Q: What chemical problem does this site on the DUF1491 domain-containing protein from Alphaproteobacteria pose?

A: It mixes aromatic and aliphatic side chains with charged and polar ones, across strands, helices and loops. A binder has to cover the greasy parts without stranding the polar groups beside them. All structures and outcomes here come from modelling, and none has been checked by experiment.

Q: The target sequence is: MLHELKTEIWVGALIARAQIAGASAYVVKKGDLDVGSVIVKTASLNCPAELLVPSRNMSGDVIFVRFEPNQRLDGSVERSREFAIDQYIQKRIAQDRDLWVVEIEDKHGRNFLIEPVE

The starting nanobody is: QVQLAESGGGLVQPGGSLRLSCSASGGSFSIDLMGWYRQAPGKQRELVASIINVWGITTNYADSVKGRFTISRDNVEKRVYLEMNNLKPEDTAVYYCNAEVRARDYWGQGTQVTVSS

Folding the sequences together gives this model.
């Protein structure tokens, strides 16, 4: 079951929405133009890093979920969280040659996704 | 709690074939990624093959198994298969099923594959 847009077009629309709102957005890793999945990292000096990972709900619709590290570390959540996010990204790049990785830097921590985030 | 169960391992001669199966249970969920890893004695666990079914269907294979192994997924989305053909002694390992549900990893207990004369 496919989403409605080719991945390249979907990514372009995401980046455009971010740029219009004054955020910085760019492709960290380009994937398959048509059917590649996209993971989205948000980060800024003022907001903890987040990773949005595509999934499907029980109805088959594309949603995004927030990546949650498996463990809480003593000390700062931001320190261990961004490291865990980056490690997850590297794992997914190795597992999925068609994967896109997009990074968004927004002072308010927005991700600009139009799909539900759960 | 997602639970994964592998089956289909065993002893086979070089050049032979095996089909591994992995079933997922433990509630109502959509599985975004399923894959097979293997670990030989004294070596690190390595990716063998993966299948992703979120945006579209995407498969990936380790270079060492391309053309010999095929990963596929059951139409009901809760079972994955690894068809292994032209098996070689270096394919000997414990094979583990992996699944990702809502960005969380789950692992099976492993099934032994031994390729020997």
């Amino acid at each position: 079951m496919l989403h409605e847009l080719k991945t390249e077009i979907w990514v372009g629309a995401l980046i455009a929405r971010a740029q219009i709102a004054g955020a910085s957005a760019y492709v960290v890793k380009k994937g398959d133009l048509d059917v590649g999945s996209v993971i989205v990292k948000t980060a800024s000096l003022n907001c903890p890093a987040e990773l949005l990972v595509p999934s499907r709900n029980m109805s088959g619709d594309v949603i995004f979920v927030r990546f949650e590290p498996n463990q809480r570390l003593d000390g700062s959540v931001e320190r261990s969280r961004e490291f865990a996010i980056d490690q997850y990204i590297q794992k997914r790049i190795a597992q999925d040659r068609d994967l896109w990785v997009v990074e968004i830097e927004d002072k308010h921590g927005r991700n600009f996704l139009i799909e539900p985030v759960e | 709690q997602v639970q994964l169960a592998e089956s289909g391992g065993g002893l086979v001669q070089p050049g032979g074939s095996l089909r591994l199966s992995c079933s997922a249970s433990g509630g109502s969920f959509s599985i975004d990624l399923m894959g097979w890893y293997r670990q030989a004695p004294g070596k690190q666990r390595e990716l063998v093959a993966s299948i992703i079914n979120v945006w579209g269907i995407t498969t990936n294979y380790a270079d060492s198994v391309k053309g010999r192994f095929t990963i596929s997924r059951d139409n009901v989305e809760k079972r994955v298969y690894l068809e292994m053909n032209n098996l070689k002694p270096e394919d000997t390992a414990v094979y583990y099923c992996n699944a990702e549900v809502r960005a969380r990893d789950y692992w099976g207990q492993g099934t032994q594959v031994t390729v020997s004369s």

Numbering runs sequentially along each chain, not by an antibody scheme. What happens with the binder mutations S28N, F29V and R102V?

A: In CDR1, S28 rests against target M58 and F29 grazes it. In CDR3, R102 lies on target V65 and forms a salt bridge with E118. Predicted affinity falls sharply, and no reliable binding pose emerges. Losing the arginine's charge and reach is a plausible cause, but the three changes are not separated.

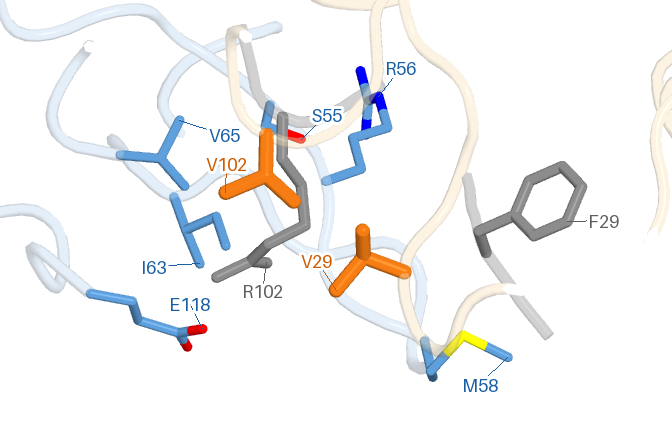
Binder R102V and F29V near target M58, V65 and E118, with old side chains gray, new ones orange and target residues blue. The close-ups each come from a single predicted structure, whose polar contacts are dashed; the text counts only contacts that most of the models share.

Q: What about F29Y, W55T and A103P?

A: F29 skims target M58, while W55 in CDR2 nestles among target W10, G36, S37, V38, P54 and F64. A103 in CDR3 meets target V53 and F67. The combination is predicted to be severely damaging, leaving the complex uncertain. Threonine probably cannot fill the space of an indole, though proline may also distort CDR3.

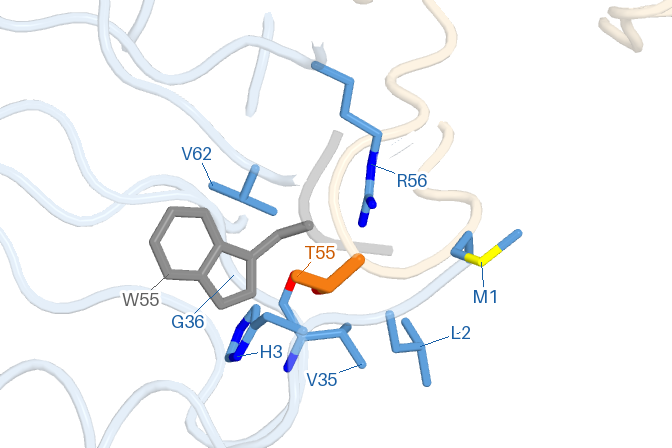
W55T overlaid on the earlier pose, near target H3, V35, G36 and V62.

Q: And D32H alone?

A: D32 in CDR1 touches target S55 and hydrogen-bonds to it. Predicted affinity decreases. Histidine leans on target R56 instead, and although binder E100 gains a salt bridge with target K91, the S55 bond is gone. A small carboxylate seems better suited to a serine with an arginine next door.

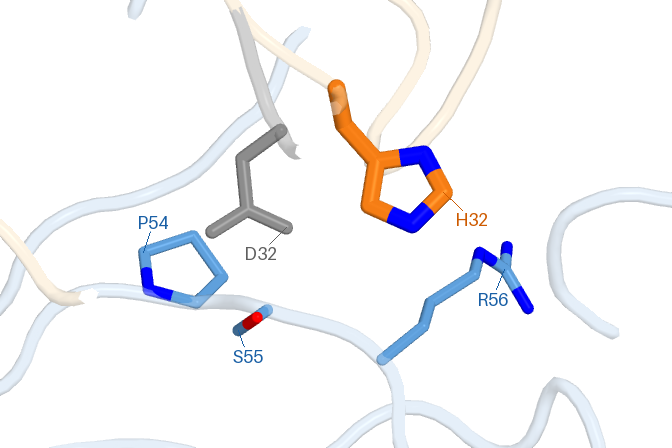
D32H beside target P54, S55 and R56.

Q: How does A103K fare?

A: The alanine's methyl sits against target V53 and F67. Lysine is predicted to be highly deleterious, with no trustworthy pose. This single mutation suggests that the hydrophobic spot cannot accommodate a long, charged side chain.

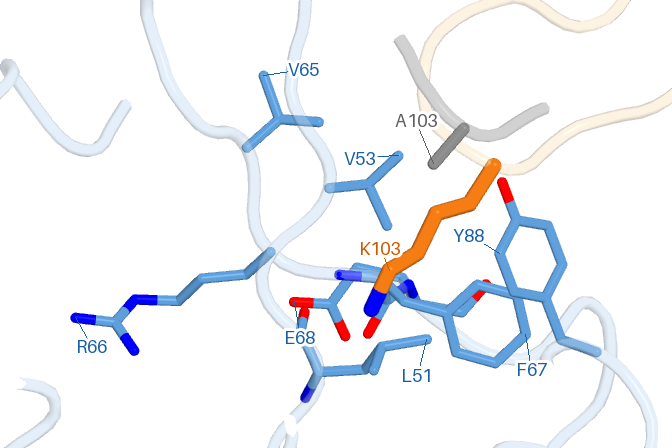
A103K overlaid on the earlier pose, near target V53, F67 and Y88.

Q: What do G56F and E100R do together?

A: G56 in CDR2 only brushes target V35, and E100 in CDR3 lies against target Y88 and hydrogen-bonds to it. Predicted affinity drops steeply, and the binder's placement becomes unclear. Arginine would bring positive charge toward target K91 and R92, so repulsion is possible, but this pair cannot assign the blame.

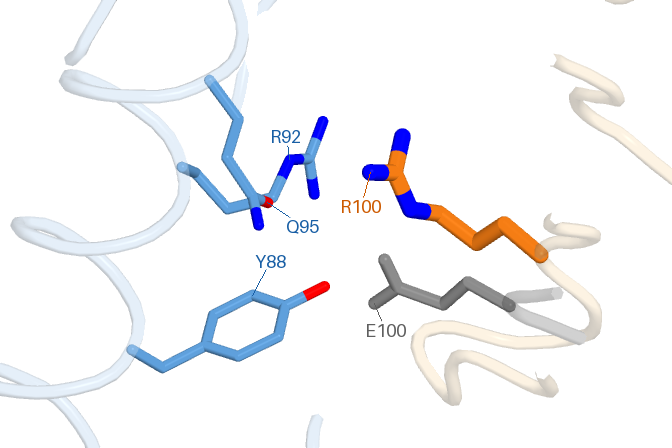
E100R near target Y88, R92 and Q95.

Q: What about S30P?

A: S30 in CDR1 contacts target R56. With proline, predicted affinity increases, and this becomes the best design so far. P30 touches both R56 and N57 of the target. Binder F29 now settles onto target N57 and M58, and binder D32 hydrogen-bonds to the R56 backbone. Proline's restricted backbone may hold the loop in a shape that fits this stretch.

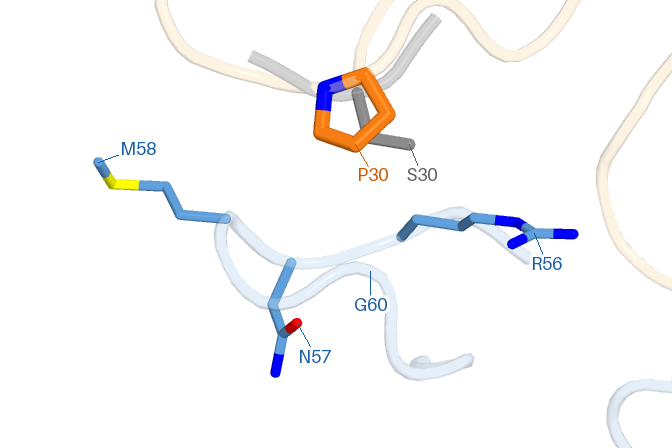
S30P beside target R56, N57 and M58.

Q: Building on S30P, what happens with F29V, E100K and R102P?

A: F29 covers target N57 and M58. E100 bonds to target Y88 and, in this design, pairs with K91 and R92, while R102 engages target V65 and E118. The set is predicted to be very damaging and gives no dependable pose. It removes a ring, reverses a charge facing basic residues and gives up the E118 salt bridge, any of which could matter.

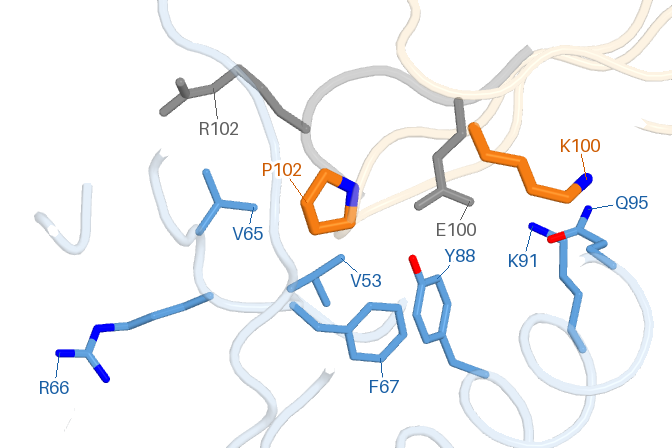
R102P and E100K overlaid on the earlier pose, near target V65, Y88 and K91.

Q: And S28T with L33M?

A: Both are in CDR1, where S28 now just grazes target M58 and L33 rests on target Q95. The pair is predicted to be neutral and is not carried forward. Threonine and methionine make the same contacts, suggesting some room for conservative swaps.

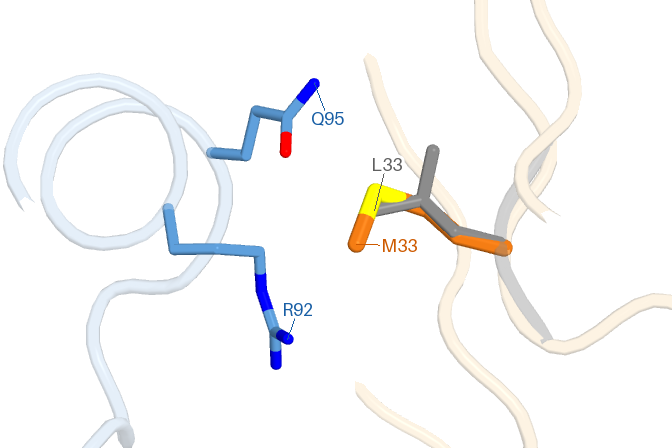
L33M near target R92 and Q95.

Q: How about V54E, W55L and E100V?

A: V54 in CDR2 lies along target P54 and S55, with a backbone hydrogen bond to R56. W55 contacts target H3, W10, G36, S37, V38, V62 and F64, and E100 engages target Y88, K91 and R92. Predicted affinity falls a long way. E54 gains a salt bridge with target R56, but L55 hardly reaches H3, and V100 only skims Y88 and Q95. Binder P30 also loses target N57, and D32 loses its bond to the R56 backbone. Vacating the tryptophan's pocket is a likely cost, though it is not isolated.

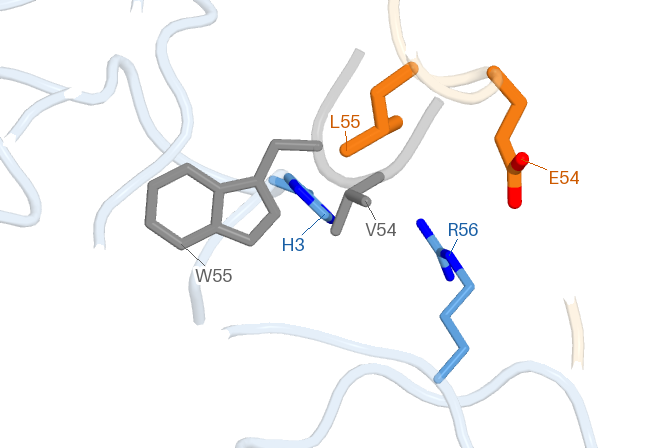
W55L and V54E near target H3 and R56, with the old binder overlaid on the new pose.

Q: What does F29Y do by itself?

A: The phenyl ring lies on target N57 and M58. Predicted affinity is essentially unchanged, so the best design so far stands. Tyrosine keeps both contacts, and its hydroxyl apparently adds little.

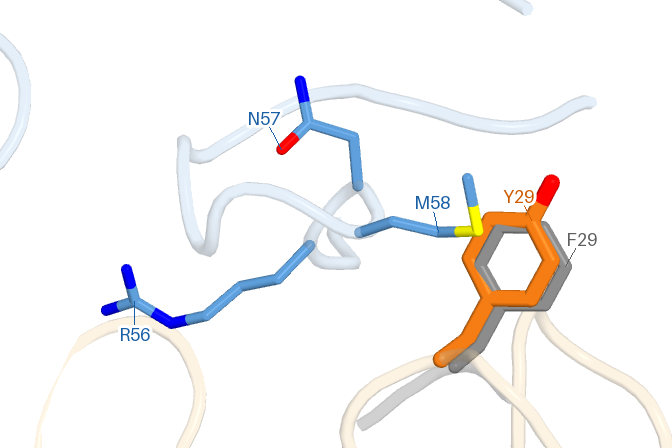
F29Y beside target R56, N57 and M58.

Q: And P30E?

A: P30 sits against target R56 and N57. Glutamate is predicted to be deleterious. It touches target M58 instead of pairing with R56, binder F29 slips off N57 and M58, and binder E100 loses its salt bridge to target K91. This fits the idea that loop shape matters more here than a complementary charge.

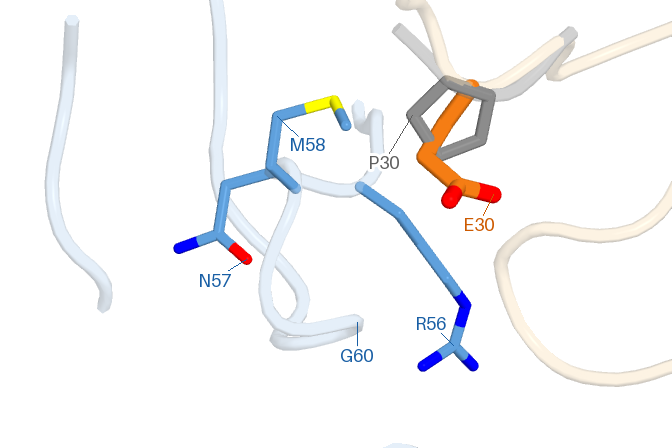
P30E near target R56, N57 and M58.

Q: What comes of F29Y, L33I and G56F?

A: F29 contacts target N57 and M58, L33 contacts target Q95, and G56 has no consistent partner. The trio is predicted to be beneficial, and all three enter the best design so far. Y29 keeps its contacts, I33 reaches target R92 as well as Q95, and F56 covers target V35. Binder D105 also leans on target K91. In exchange, the contacts of D32 with the target's R56 backbone, W55 with its G36 and T58 with its D98 disappear.

Since F29Y alone is neutral, the gain probably comes from the added nonpolar contact at 33, 56 or both. Phenylalanine's fit here also makes E100R the likelier problem in their earlier pairing.

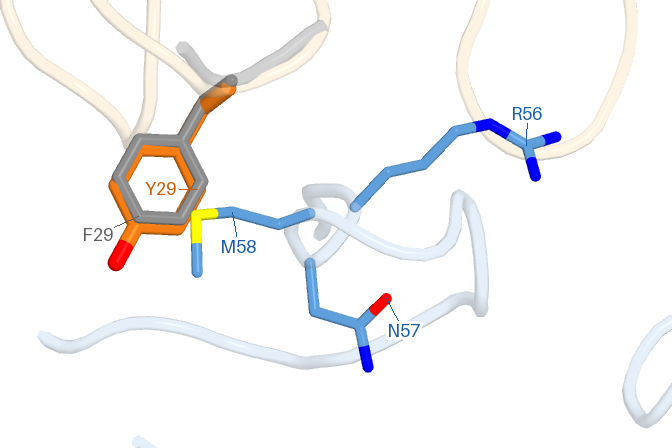
F29Y, one of this mutant's mutations, beside target R56, N57 and M58.

Q: What about S28T on that background?

A: S28 still makes only glancing contact with target M58. Threonine is predicted to be tolerated, without benefit, and serine stays. The contact remains marginal, as expected at the rim of an interface.

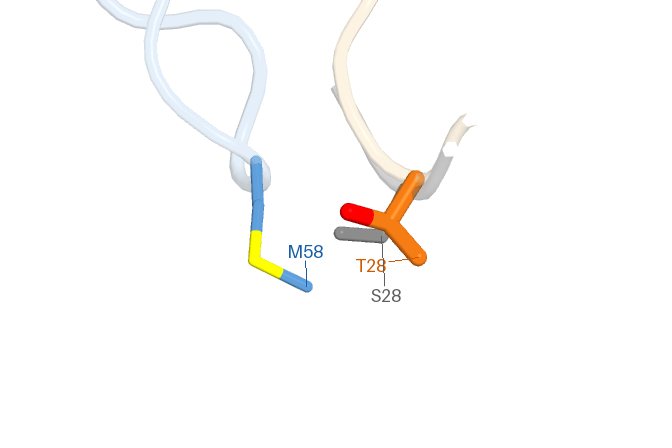
S28T beside target M58.

Q: And S50K, N53G and N98I?

A: S50 in CDR2 hydrogen-bonds to the backbone of target Q95. N53 in the same loop brushes target R56, and N98 in CDR3 brushes target K91 and Q95. Predicted affinity decreases drastically, and no convincing pose remains. Lysine may be too long for the serine's place, glycine may loosen CDR2, and isoleucine cannot make side-chain hydrogen bonds. Their shares are unknown.

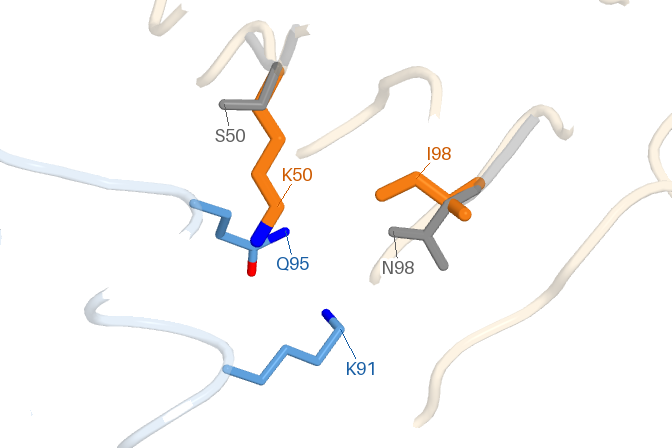
S50K and N98I overlaid on the earlier pose, near target K91 and Q95.

Q: What happens with N53I and E100V?

A: N53 scarcely meets target R56, while E100 lies on target Y88, hydrogen-bonds to it and pairs with K91. Predicted affinity rises, making this the best design so far. V100 rests against target R92. Binder I53 and I31 both make backbone hydrogen bonds to target R56, D32 forms a salt bridge with it, and T58 meets target V35. Binder V54 gives up its own bond to R56, while I33 leaves target R92 and N60 no longer rests on target Q95.

Better engagement of R56 may outweigh the lost glutamate contacts, although neither mutation can take sole credit. Evidently the design can do without an acid at 100.

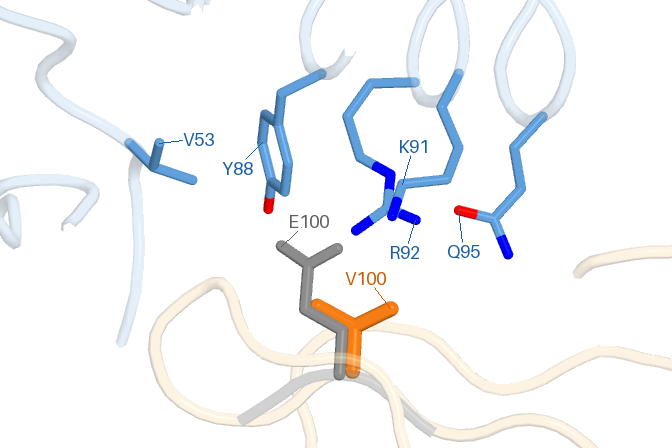
E100V near target Y88, K91, R92 and Q95.

Q: And I53N with F56G?

A: The backbone of I53 bonds to target R56, and F56 contacts target H3 and V35. Restoring the starting residues is predicted to be damaging, so neither mutation is kept. N53 and G56 only graze R56 and V35, respectively. Binder V54 regains its bond to R56 but leaves target S55, and W55 picks up target T7. The I31 hydrogen bond and D32 salt bridge to R56 vanish. At least one of the two hydrophobic residues therefore seems to help.

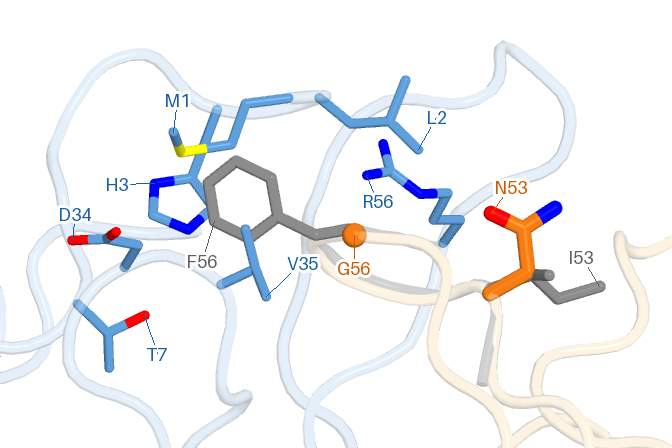
F56G and I53N near target H3, V35 and R56.

Q: Which design is best overall?

A: It carries F29Y, S30P, L33I, N53I, G56F and E100V. Its modelled interface is confident, and its predicted affinity is far above that of the starting nanobody.

Its sequence is: QVQLAESGGGLVQPGGSLRLSCSASGGSYPIDIMGWYRQAPGKQRELVASIIIVWFITTNYADSVKGRFTISRDNVEKRVYLEMNNLKPEDTAVYYCNAVVRARDYWGQGTQVTVSS

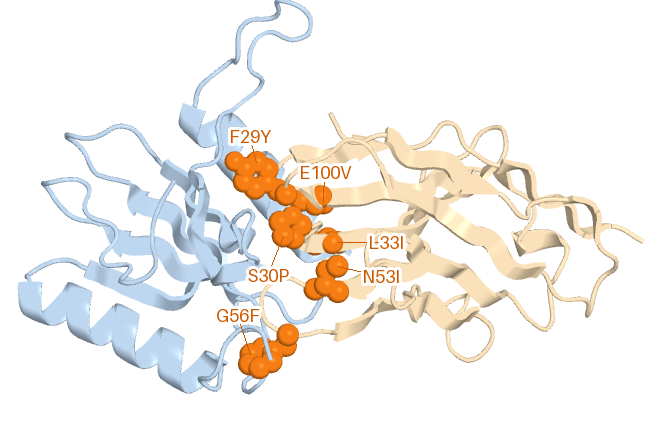
The final complex, with the target pale blue, the binder pale orange and side chains that differ from the start as orange spheres.

Q: What does this target want from a binder?

A: The predictions favor a large aromatic at binder position 55, among target W10, V38, V62 and F64, with hydrophobic neighbors at 53, 54 and 56. Along target S55 to M58, they favor an aromatic at 29, proline at 30 and aspartate at 32, with backbone groups at 31 and 53 bonding to R56.

Around target Q95, the favored design has an aliphatic residue at 33 and hydrogen bonds from Y37, S50, N60 and N98. In CDR3, it keeps a small residue at 103 against target V53, R102 paired with target E118, and D105 paired with target K91 and R92. Valine can serve at 100.

The clearest things to avoid are lysine at 103, histidine at 32 and glutamate at 30, each predicted to be harmful alone. Shrinking W55, replacing R102, and placing positive charge at 50 or 100 are also disfavored, though that evidence comes only from combined mutations.